User: How does this minibinder sit on its target, an outer membrane protein with a beta-barrel domain?

Target: MKKVLLAAAGLLIACVSFGQTKWGIVAGPQFSSYTTKADNVSKKTSDLFTNVRAGITVDIPLAEEFYVGTGLLYSGKGGKDDGVKTNLSYLQVPVNFLFKPEVGTGKLNLGVGPYLAYGVAGKHKTTVGNADVSVKAFDDEAGVARLKRFDAGMGIVAGYELPVGLYLGLNADLGLINAYDNTDNGRSWHNTSFGVSVGYKF

Starting design: EEEEEEEEEEAEEKREEAILELLELMLEIFEAIIKKDDDDDDDDDISNIIKVLILDFMRFLLSAFRERFERRRQ

Co-folded model of the target and the binder:
Amino acid sequence: MKKVLLAAAGLLIACVSFGQTKWGIVAGPQFSSYTTKADNVSKKTSDLFTNVRAGITVDIPLAEEFYVGTGLLYSGKGGKDDGVKTNLSYLQVPVNFLFKPEVGTGKLNLGVGPYLAYGVAGKHKTTVGNADVSVKAFDDEAGVARLKRFDAGMGIVAGYELPVGLYLGLNADLGLINAYDNTDNGRSWHNTSFGVSVGYKF
Amino acid sequence: EEEEEEEEEEAEEKREEAILELLELMLEIFEAIIKKDDDDDDDDDISNIIKVLILDFMRFLLSAFRERFERRRQ
């Protein structure tokens, strides 16, 4: 018991010793696609779907010039394929190893790490004849393969942080788990996205 | 005292070594995951580009951190 408390206190002290935790906000367009496979069906990558990425970032000091970059982000994913538009809304928590060397007057932000995401809303939309059809992606619908709400993968960030706090960055995420809940016929669905964000680091 | 300063430096070195080992493990795991992905007809799609970028970022950041670790040993 005492060793656990001392370890927790030591971690908190170490965070303060290397600098302050830096909070931020980010927002920008995100472009997403998905790749599907099934038994006896060729791999197919969807067209890009334009969505939004926005949220709060938390950069926790780890060592000189190095941080753990985390946060809570709305992350829009999905894609377009054969007249079907899929819009998936996730709440995402990245855990990046983040390198912030000084370059010019500001700091570069280079990071990589896993992310976990939870689908909070999702729809497949299409037109059949003159009728619009919309089905929920994360809920049971008759005749439609359901997507899991849980998603996970690896991501990168590359950005630049000015001394005043203004931030501009790029991100890319690669889904590493099969989003289909039922994998009958070998079906798989993997999300991919990339985006551009502006923001502010406090 | 000098002894206190030495203990803090040793503790920091052990922590940084653990971080380096974790980063090496993360790279190995990711490499294993993408190797098991049976995508032999490697199309020039966006997911393959991002796989390469992730590997490059992991290797670069690991190298940057390892260089810091090596400088402390000197």
């Amino acid at each position: 018991m005492k060793k656990v408390l001392l370890a927790a206190a030591g971690l908190l002290i170490a965070c303060v010793s290397f600098g302050q935790t830096k909070w931020g906000i980010v927002a920008g367009p995100q472009f997403s696609s998905y790749t599907t496979k099934a038994d006896n069906v060729s791999k197919k990558t969807s067209d890009l779907f334009t969505n939004v990425r926005a949220g709060i970032t938390v950069d926790i000091p780890l060592a000189e010039e190095f941080y753990v970059g985390t946060g809570l982000l709305y992350s829009g994913k999905g894609g377009k394929d054969d007249g079907v538009k899929t819009n998936l809304s996730y709440l995402q928590v990245p855990v990046n190893f983040l390198f912030k060397p000084e370059v010019g007057t500001g700091k570069l932000n280079l990071g990589v790490g896993p992310y976990l995401a939870y689908g909070v809303a999702g729809k497949h939309k299409t037109t059949v004849g003159n009728a619009d059809v919309s089905v929920k992606a994360f809920d049971d619908e008759a005749g439609v393969a359901r997507l899991k709400r849980f998603d996970a993968g690896m991501g990168i960030v590359a950005g630049y942080e000015l001394p005043v706090g203004l931030y501009l960055g790029l991100n890319a995420d690669l889904g590493l788990i099969n989003a289909y809940d039922n994998t009958d016929n070998g079906r798989s669905w993997h999300n991919t996205s990339f985006g551009v964000s502006v923001g502010y680091k406090f | 005292e000098e002894e206190e300063e030495e203990e803090e430096e040793e503790a920091e070195e052990k922590r940084e070594e653990a971080i380096l080992e974790l980063l090496e493990l993360m790279l190995e795991i990711f490499e294993a995951i993408i190797k098991k992905d049976d995508d032999d007809d490697d199309d020039d799609d966006i997911s393959n580009i991002i796989k390469v970028l992730i590997l490059d970022f992991m290797r670069f950041l690991l190298s940057a951190f390892r260089e810091r670790f090596e400088r402390r040993r000197q």

Expert: Its two helices lie against mostly hydrophobic target strands, and its acidic connecting loop reaches target K43. All structures and outcomes here are computed predictions, not measurements.

User: Binder I33 touches target L176, and I46 touches target T192 and F194. How does mutant I33M, I46S fare?

Expert: Worse than the start, by prediction. M33 keeps its contact, while S46 trades packing for hydrogen bonds to target S33 and T192. Serine may be too polar beside F194, though neither mutation is isolated.

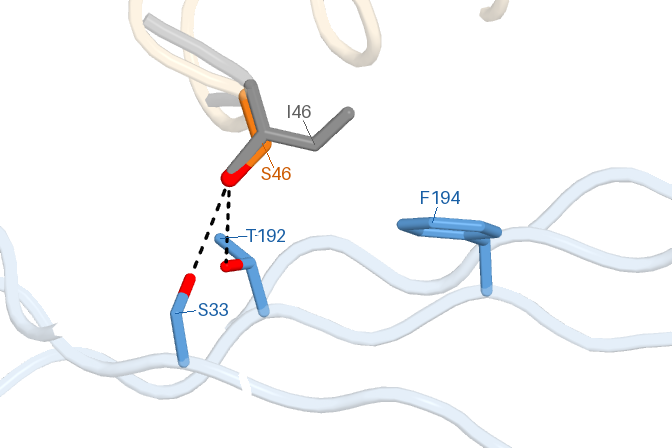
I46S by target S33, T192 and F194, with the old side chain gray, the new orange and target residues blue. These views use one predicted model apiece and draw its polar contacts as dashes; some don't hold up in repeat predictions, and the text doesn't count them.

User: Would E10A, I50N, L53G be an improvement? E10 has no steady contact, I50 meets target A172 and T192, and L53 meets target I156.

Expert: No, a large predicted setback, with no reliable placement. Asparagine adds polarity against a hydrophobic surface, and glycine may weaken the second helix.

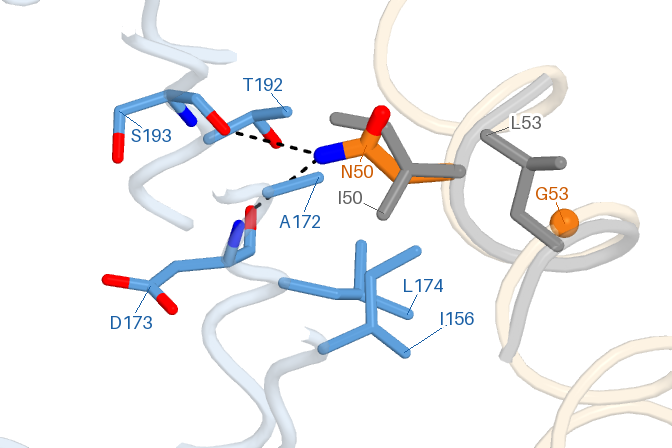
I50N and L53G near target I156, A172 and T192.

User: F60 rests on target F99. Were the binder to carry L53H, F60L, how would it do?

Expert: Likely worse. H53 only grazes target I156, and L60 leaves target F99, just brushing L110. Histidine's polarity or the lost aromatic contact could be responsible.

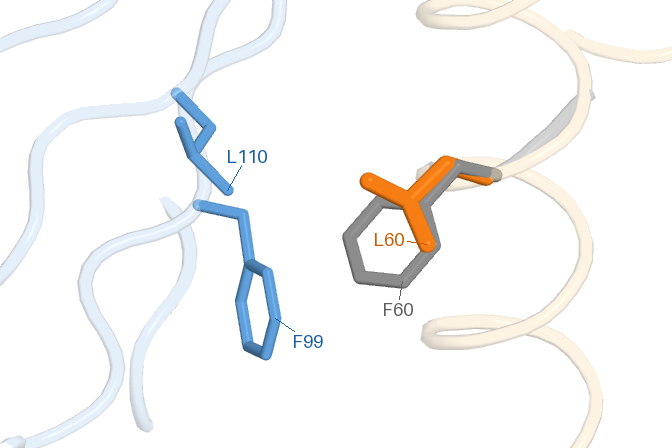
F60L with target F99 and L110.

User: Classify D41L, F57M, A64R. D41 has no steady partner, F57 contacts target V112, I156 and A158, and A64 contacts target F99.

Expert: Predicted to enhance affinity, so all three mutations carry forward. M57 covers target L110, V112 and I156, R64 stays on F99, and L41 remains unengaged. Binder M26 also gains target P114. Flexible methionine may fit the strands better, but the credit cannot be divided.

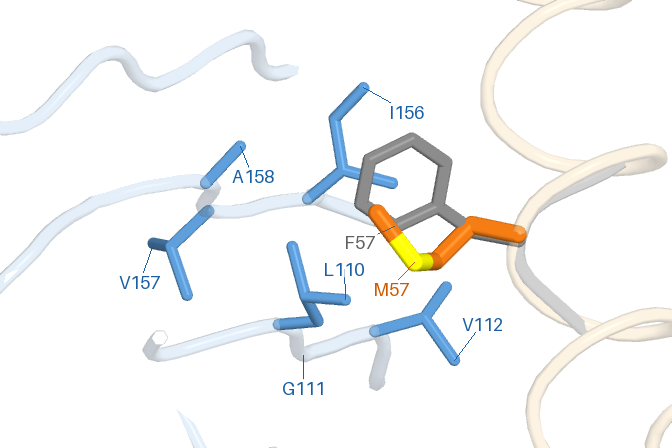
F57M among target L110, V112, I156 and A158.

User: F30 covers target M154, L174 and L176, and I50 touches target A172. My colleague thinks F30Q, I50N binds more poorly than the best design so far. True?

Expert: The prediction agrees. Q30 scarcely reaches the patch, and salt bridges to target K37 disappear. N50 hydrogen-bonds to the backbone of target D173 and S193, apparently too little compensation for the lost hydrophobic packing.

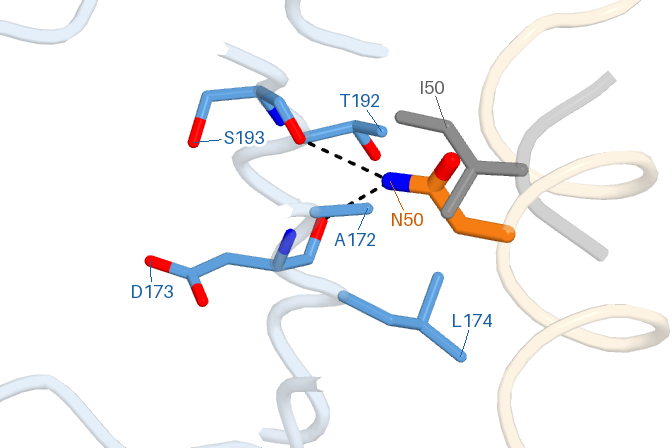
I50N near target A172, D173 and S193.

User: How does S47A, I50N, R68H fare? Besides I50's contact, S47 brushes target L174 and T192, and R68 lies on target E64 and F66.

Expert: Far worse in the model, which cannot place it confidently. Every mutant with N50 has lost ground, making it a suspect, though always in company.

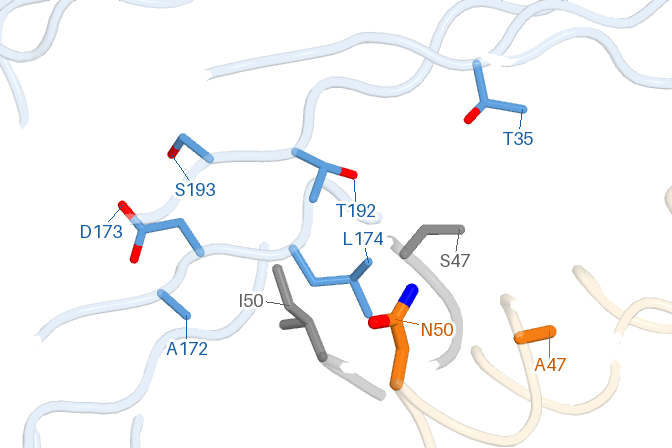
I50N and S47A near target A172, L174 and T192, with the mutant laid onto the earlier pose.

User: Would switching to I46P, R68H help? I46 still sits on target T192 and F194, and R68 on target E64 and F66.

Expert: It is a lateral move by prediction, and is not kept. P46 only skims target T45, and H68 retains just F66. The lost contacts seem dispensable here, so missing packing alone may not explain the I46S mutant.

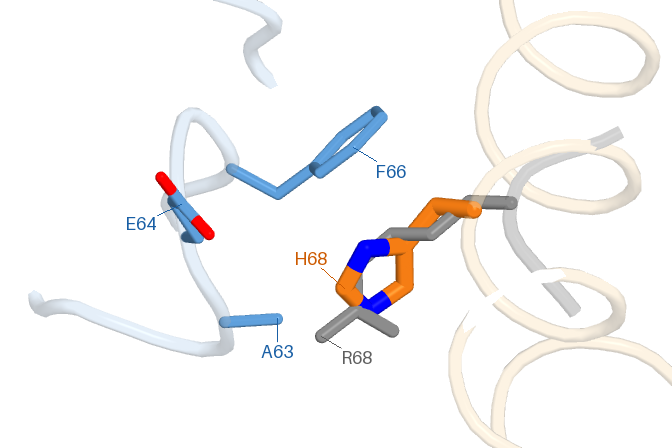
R68H beside target E64 and F66.

User: How would the binder do with S47A, R64K, F69I? S47 grazes target L174 and T192, R64 touches target F99, and F69 has no lasting contact.

Expert: Likely on par. All three positions behave as before, with lysine's long chain plausibly standing in for arginine's against F99.

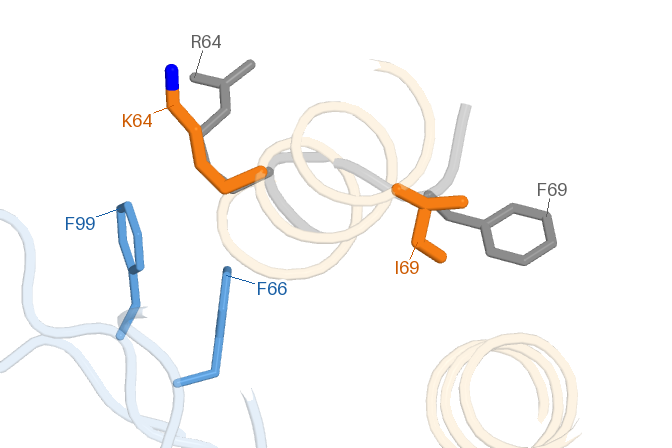
R64K and F69I near target F66 and F99, with the old binder laid onto the new pose.

User: Classify I54M, L61N, F65I. I54 contacts target M154, I156 and L174; L61 nestles among target F97, F99, L110, G111 and V112; F65 meets target F66 and F97.

Expert: Predicted to reduce affinity, and the pose shifts. M54 spreads its contacts and I65 keeps both partners. N61 hydrogen-bonds to the target backbone at F97 and L110 but packs only against F97 and F99. Burying an amide there is probably costly.

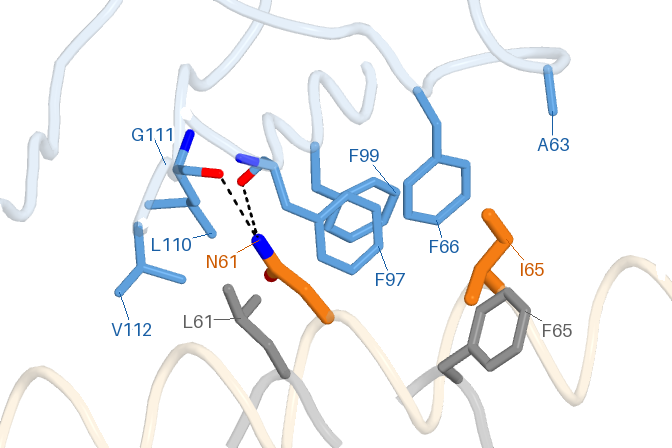
L61N and F65I with target F66, F97, F99 and L110.

User: M57 lies on target L110, V112 and I156, next to L61's pocket. Is my colleague right that M57W, L61S binds more poorly?

Expert: Yes, far more poorly by prediction, and no convincing pose emerges. Tryptophan may crowd the strands while serine underfills the pocket.

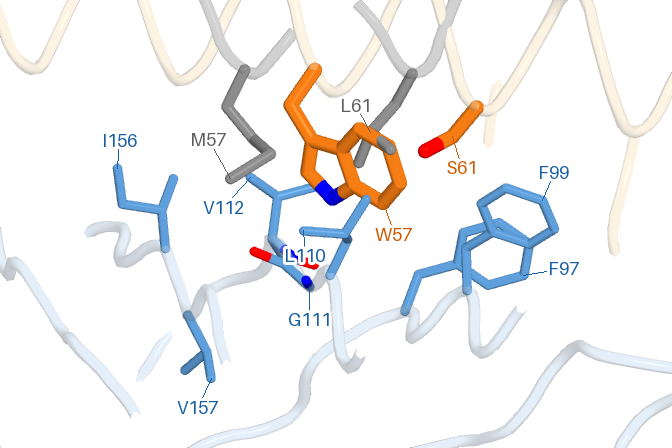
M57W and L61S near target F97, L110, V112 and I156.

User: How does D37L, D39Y, L61W fare? Both aspartates form salt bridges with target K37, and L61 fills that same pocket.

Expert: Far worse, the model predicts. Both bridges go: L37 moves onto target L176 and H190, and Y39 hardly touches K37. W61 contacts target F66, F97 and L98 but abandons L110 and V112, suggesting it is too bulky. The lost charges may also matter.

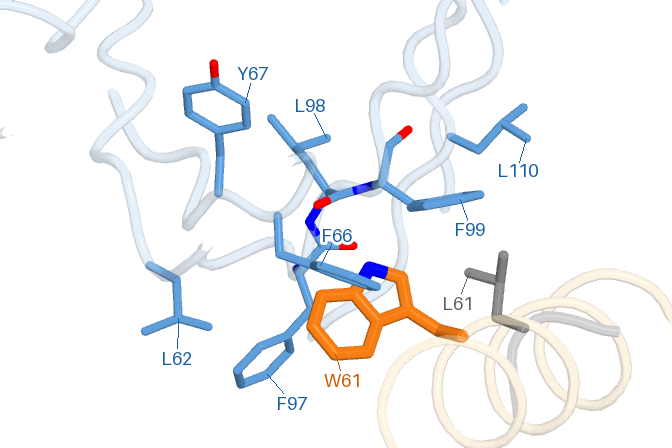
L61W among target F66, F97, L98 and L110.

User: Would I50T, R68H be an improvement? I50 touches target A172, and R68 touches target E64 and F66.

Expert: Yes, a predicted improvement, and both carry forward. T50 settles against target L174 and T192, H68 keeps F66, and binder F60 gains target L110. Threonine, unlike asparagine, keeps a branched shape and a methyl group, which may suit this spot. Neither mutation is tested alone.

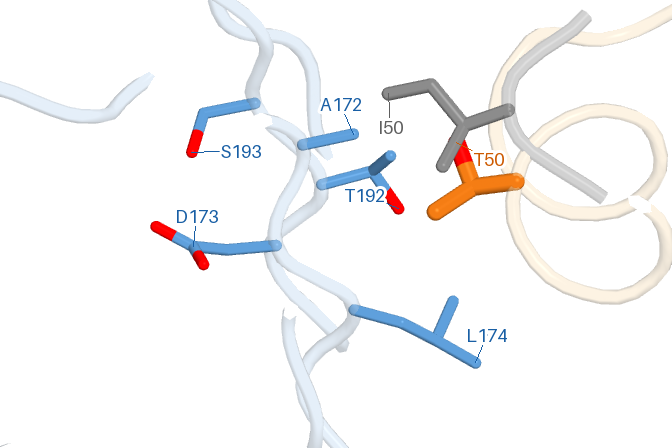
I50T near target A172, L174 and T192.

User: What if this binder carried F30Q, S47A? F30 covers target M154, L174 and L176, while S47 lightly touches target T35, K43, L174 and T192.

Expert: Likely worse than the best design so far. Q30 again makes only faint contact, and binder D37 loses its salt bridge. Since S47A appeared in a neutral mutant, losing the phenyl ring is the likelier cause.

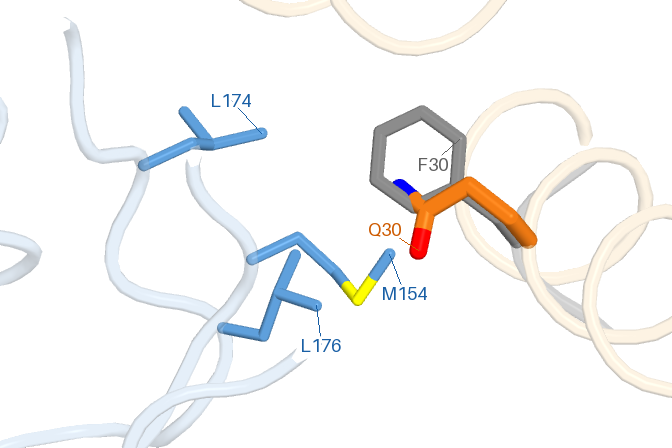
F30Q against target M154, L174 and L176.

User: Classify E21L, D38S. E21 skims target K3, and D38 has no steady partner.

Expert: Neutral, as predicted affinity goes. L21 just brushes target A7 and S38 stays unengaged, so both seem peripheral.

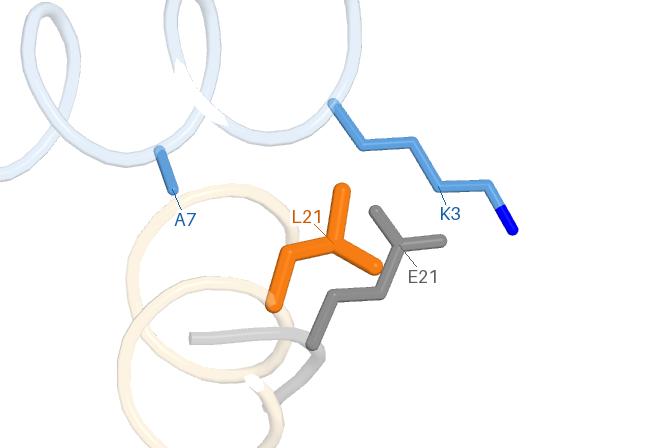
E21L near target K3 and A7.

User: My colleague expects M57K, R64P, F65L to bind more poorly. M57 contacts target L110, V112 and I156; R64, target F66 and F99; F65, target F66 and F97. Is that so?

Expert: Yes, the predicted drop is large, with no dependable placement. Lysine would bring charge into a hydrophobic patch, and proline could kink the helix.

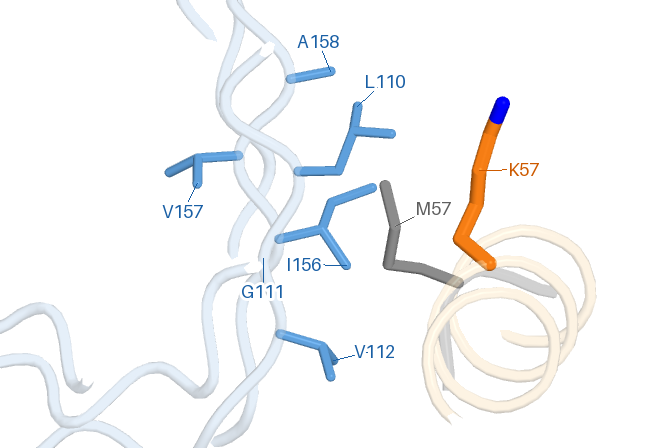
M57K near target L110, V112 and I156, with the mutant laid onto the earlier pose.

User: How does D37E, T50A fare? D37 pairs with target K37, and T50 rests on target L174 and T192.

Expert: About equally in the model. E37 loses the pairing and grazes target L176, A50 keeps L174, and binder I49 gains target F194. That salt bridge appears optional, and a small side chain seems sufficient at 50.

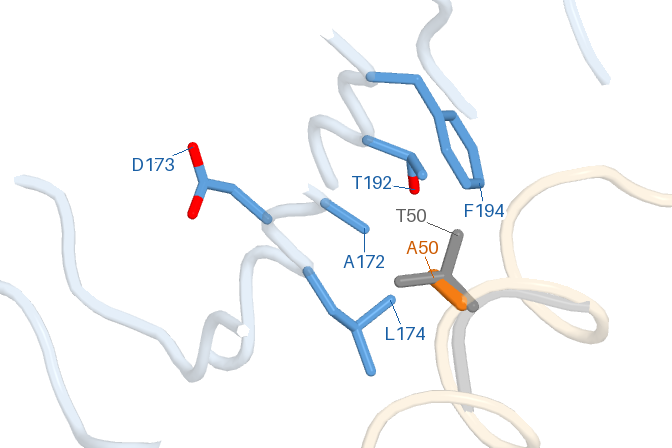
T50A near target L174, T192 and F194.

User: Would I33A, L53A help? I33 touches target L176, and L53 touches target I156.

Expert: No, the predicted change is lateral. A33 loses contact and A53 barely reaches I156. Neither needs bulk, apparently, so the earlier losses involving 53 may reflect glycine's flexibility, histidine's polarity or the accompanying mutations.

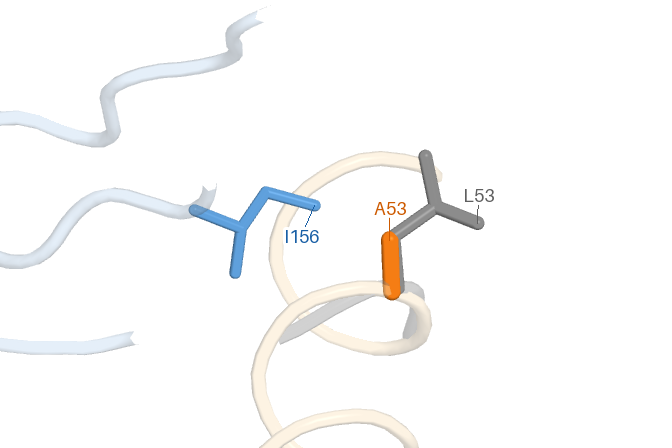
L53A beside target I156.

User: Which design is best overall, and what does this target want?

Expert: The best carries D41L, I50T, F57M, A64R and R68H. It has a confidently modelled interface and is predicted to bind better than the start.

Final design: EEEEEEEEEEAEEKREEAILELLELMLEIFEAIIKKDDDDLDDDDISNITKVLILDMMRFLLSRFREHFERRRQ

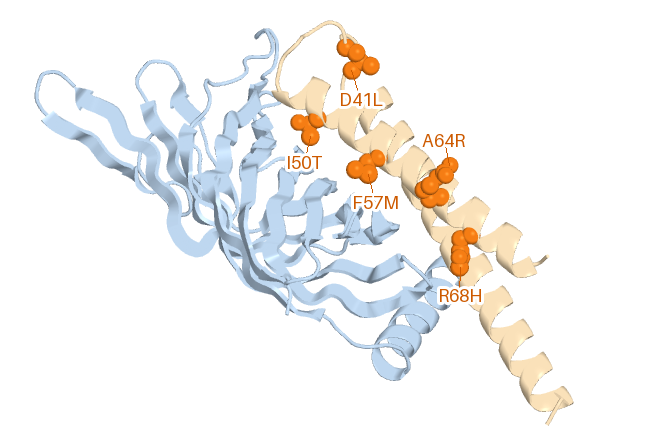
The final complex, with the target pale blue, the binder pale orange and the mutated side chains as orange spheres.

The predictions favor a hydrophobic binder face along the target's strands, although mutations always came in groups, so each preference is an inference. Binder 61 suits leucine, filling the pocket by target F97, F99, L110 and V112, and 30 suits phenylalanine over target M154, L174 and L176. Between them, M57, I54 and M58 supply nonpolar packing, while F60 and F65 meet the target's aromatic rings. Position 50 accepts threonine or alanine, 64 arginine or lysine, and 68 histidine or arginine. Positions 33 and 53 tolerate alanine. Binder D43 and D45 pair with target K43 at the edge.

The predictions disfavor asparagine at 50, glutamine at 30, tryptophan or polar residues at 61, tryptophan or lysine at 57, and helix breakers in the middle of the second helix. Mutants that trade hydrophobic packing for new hydrogen bonds are consistently predicted to lose ground.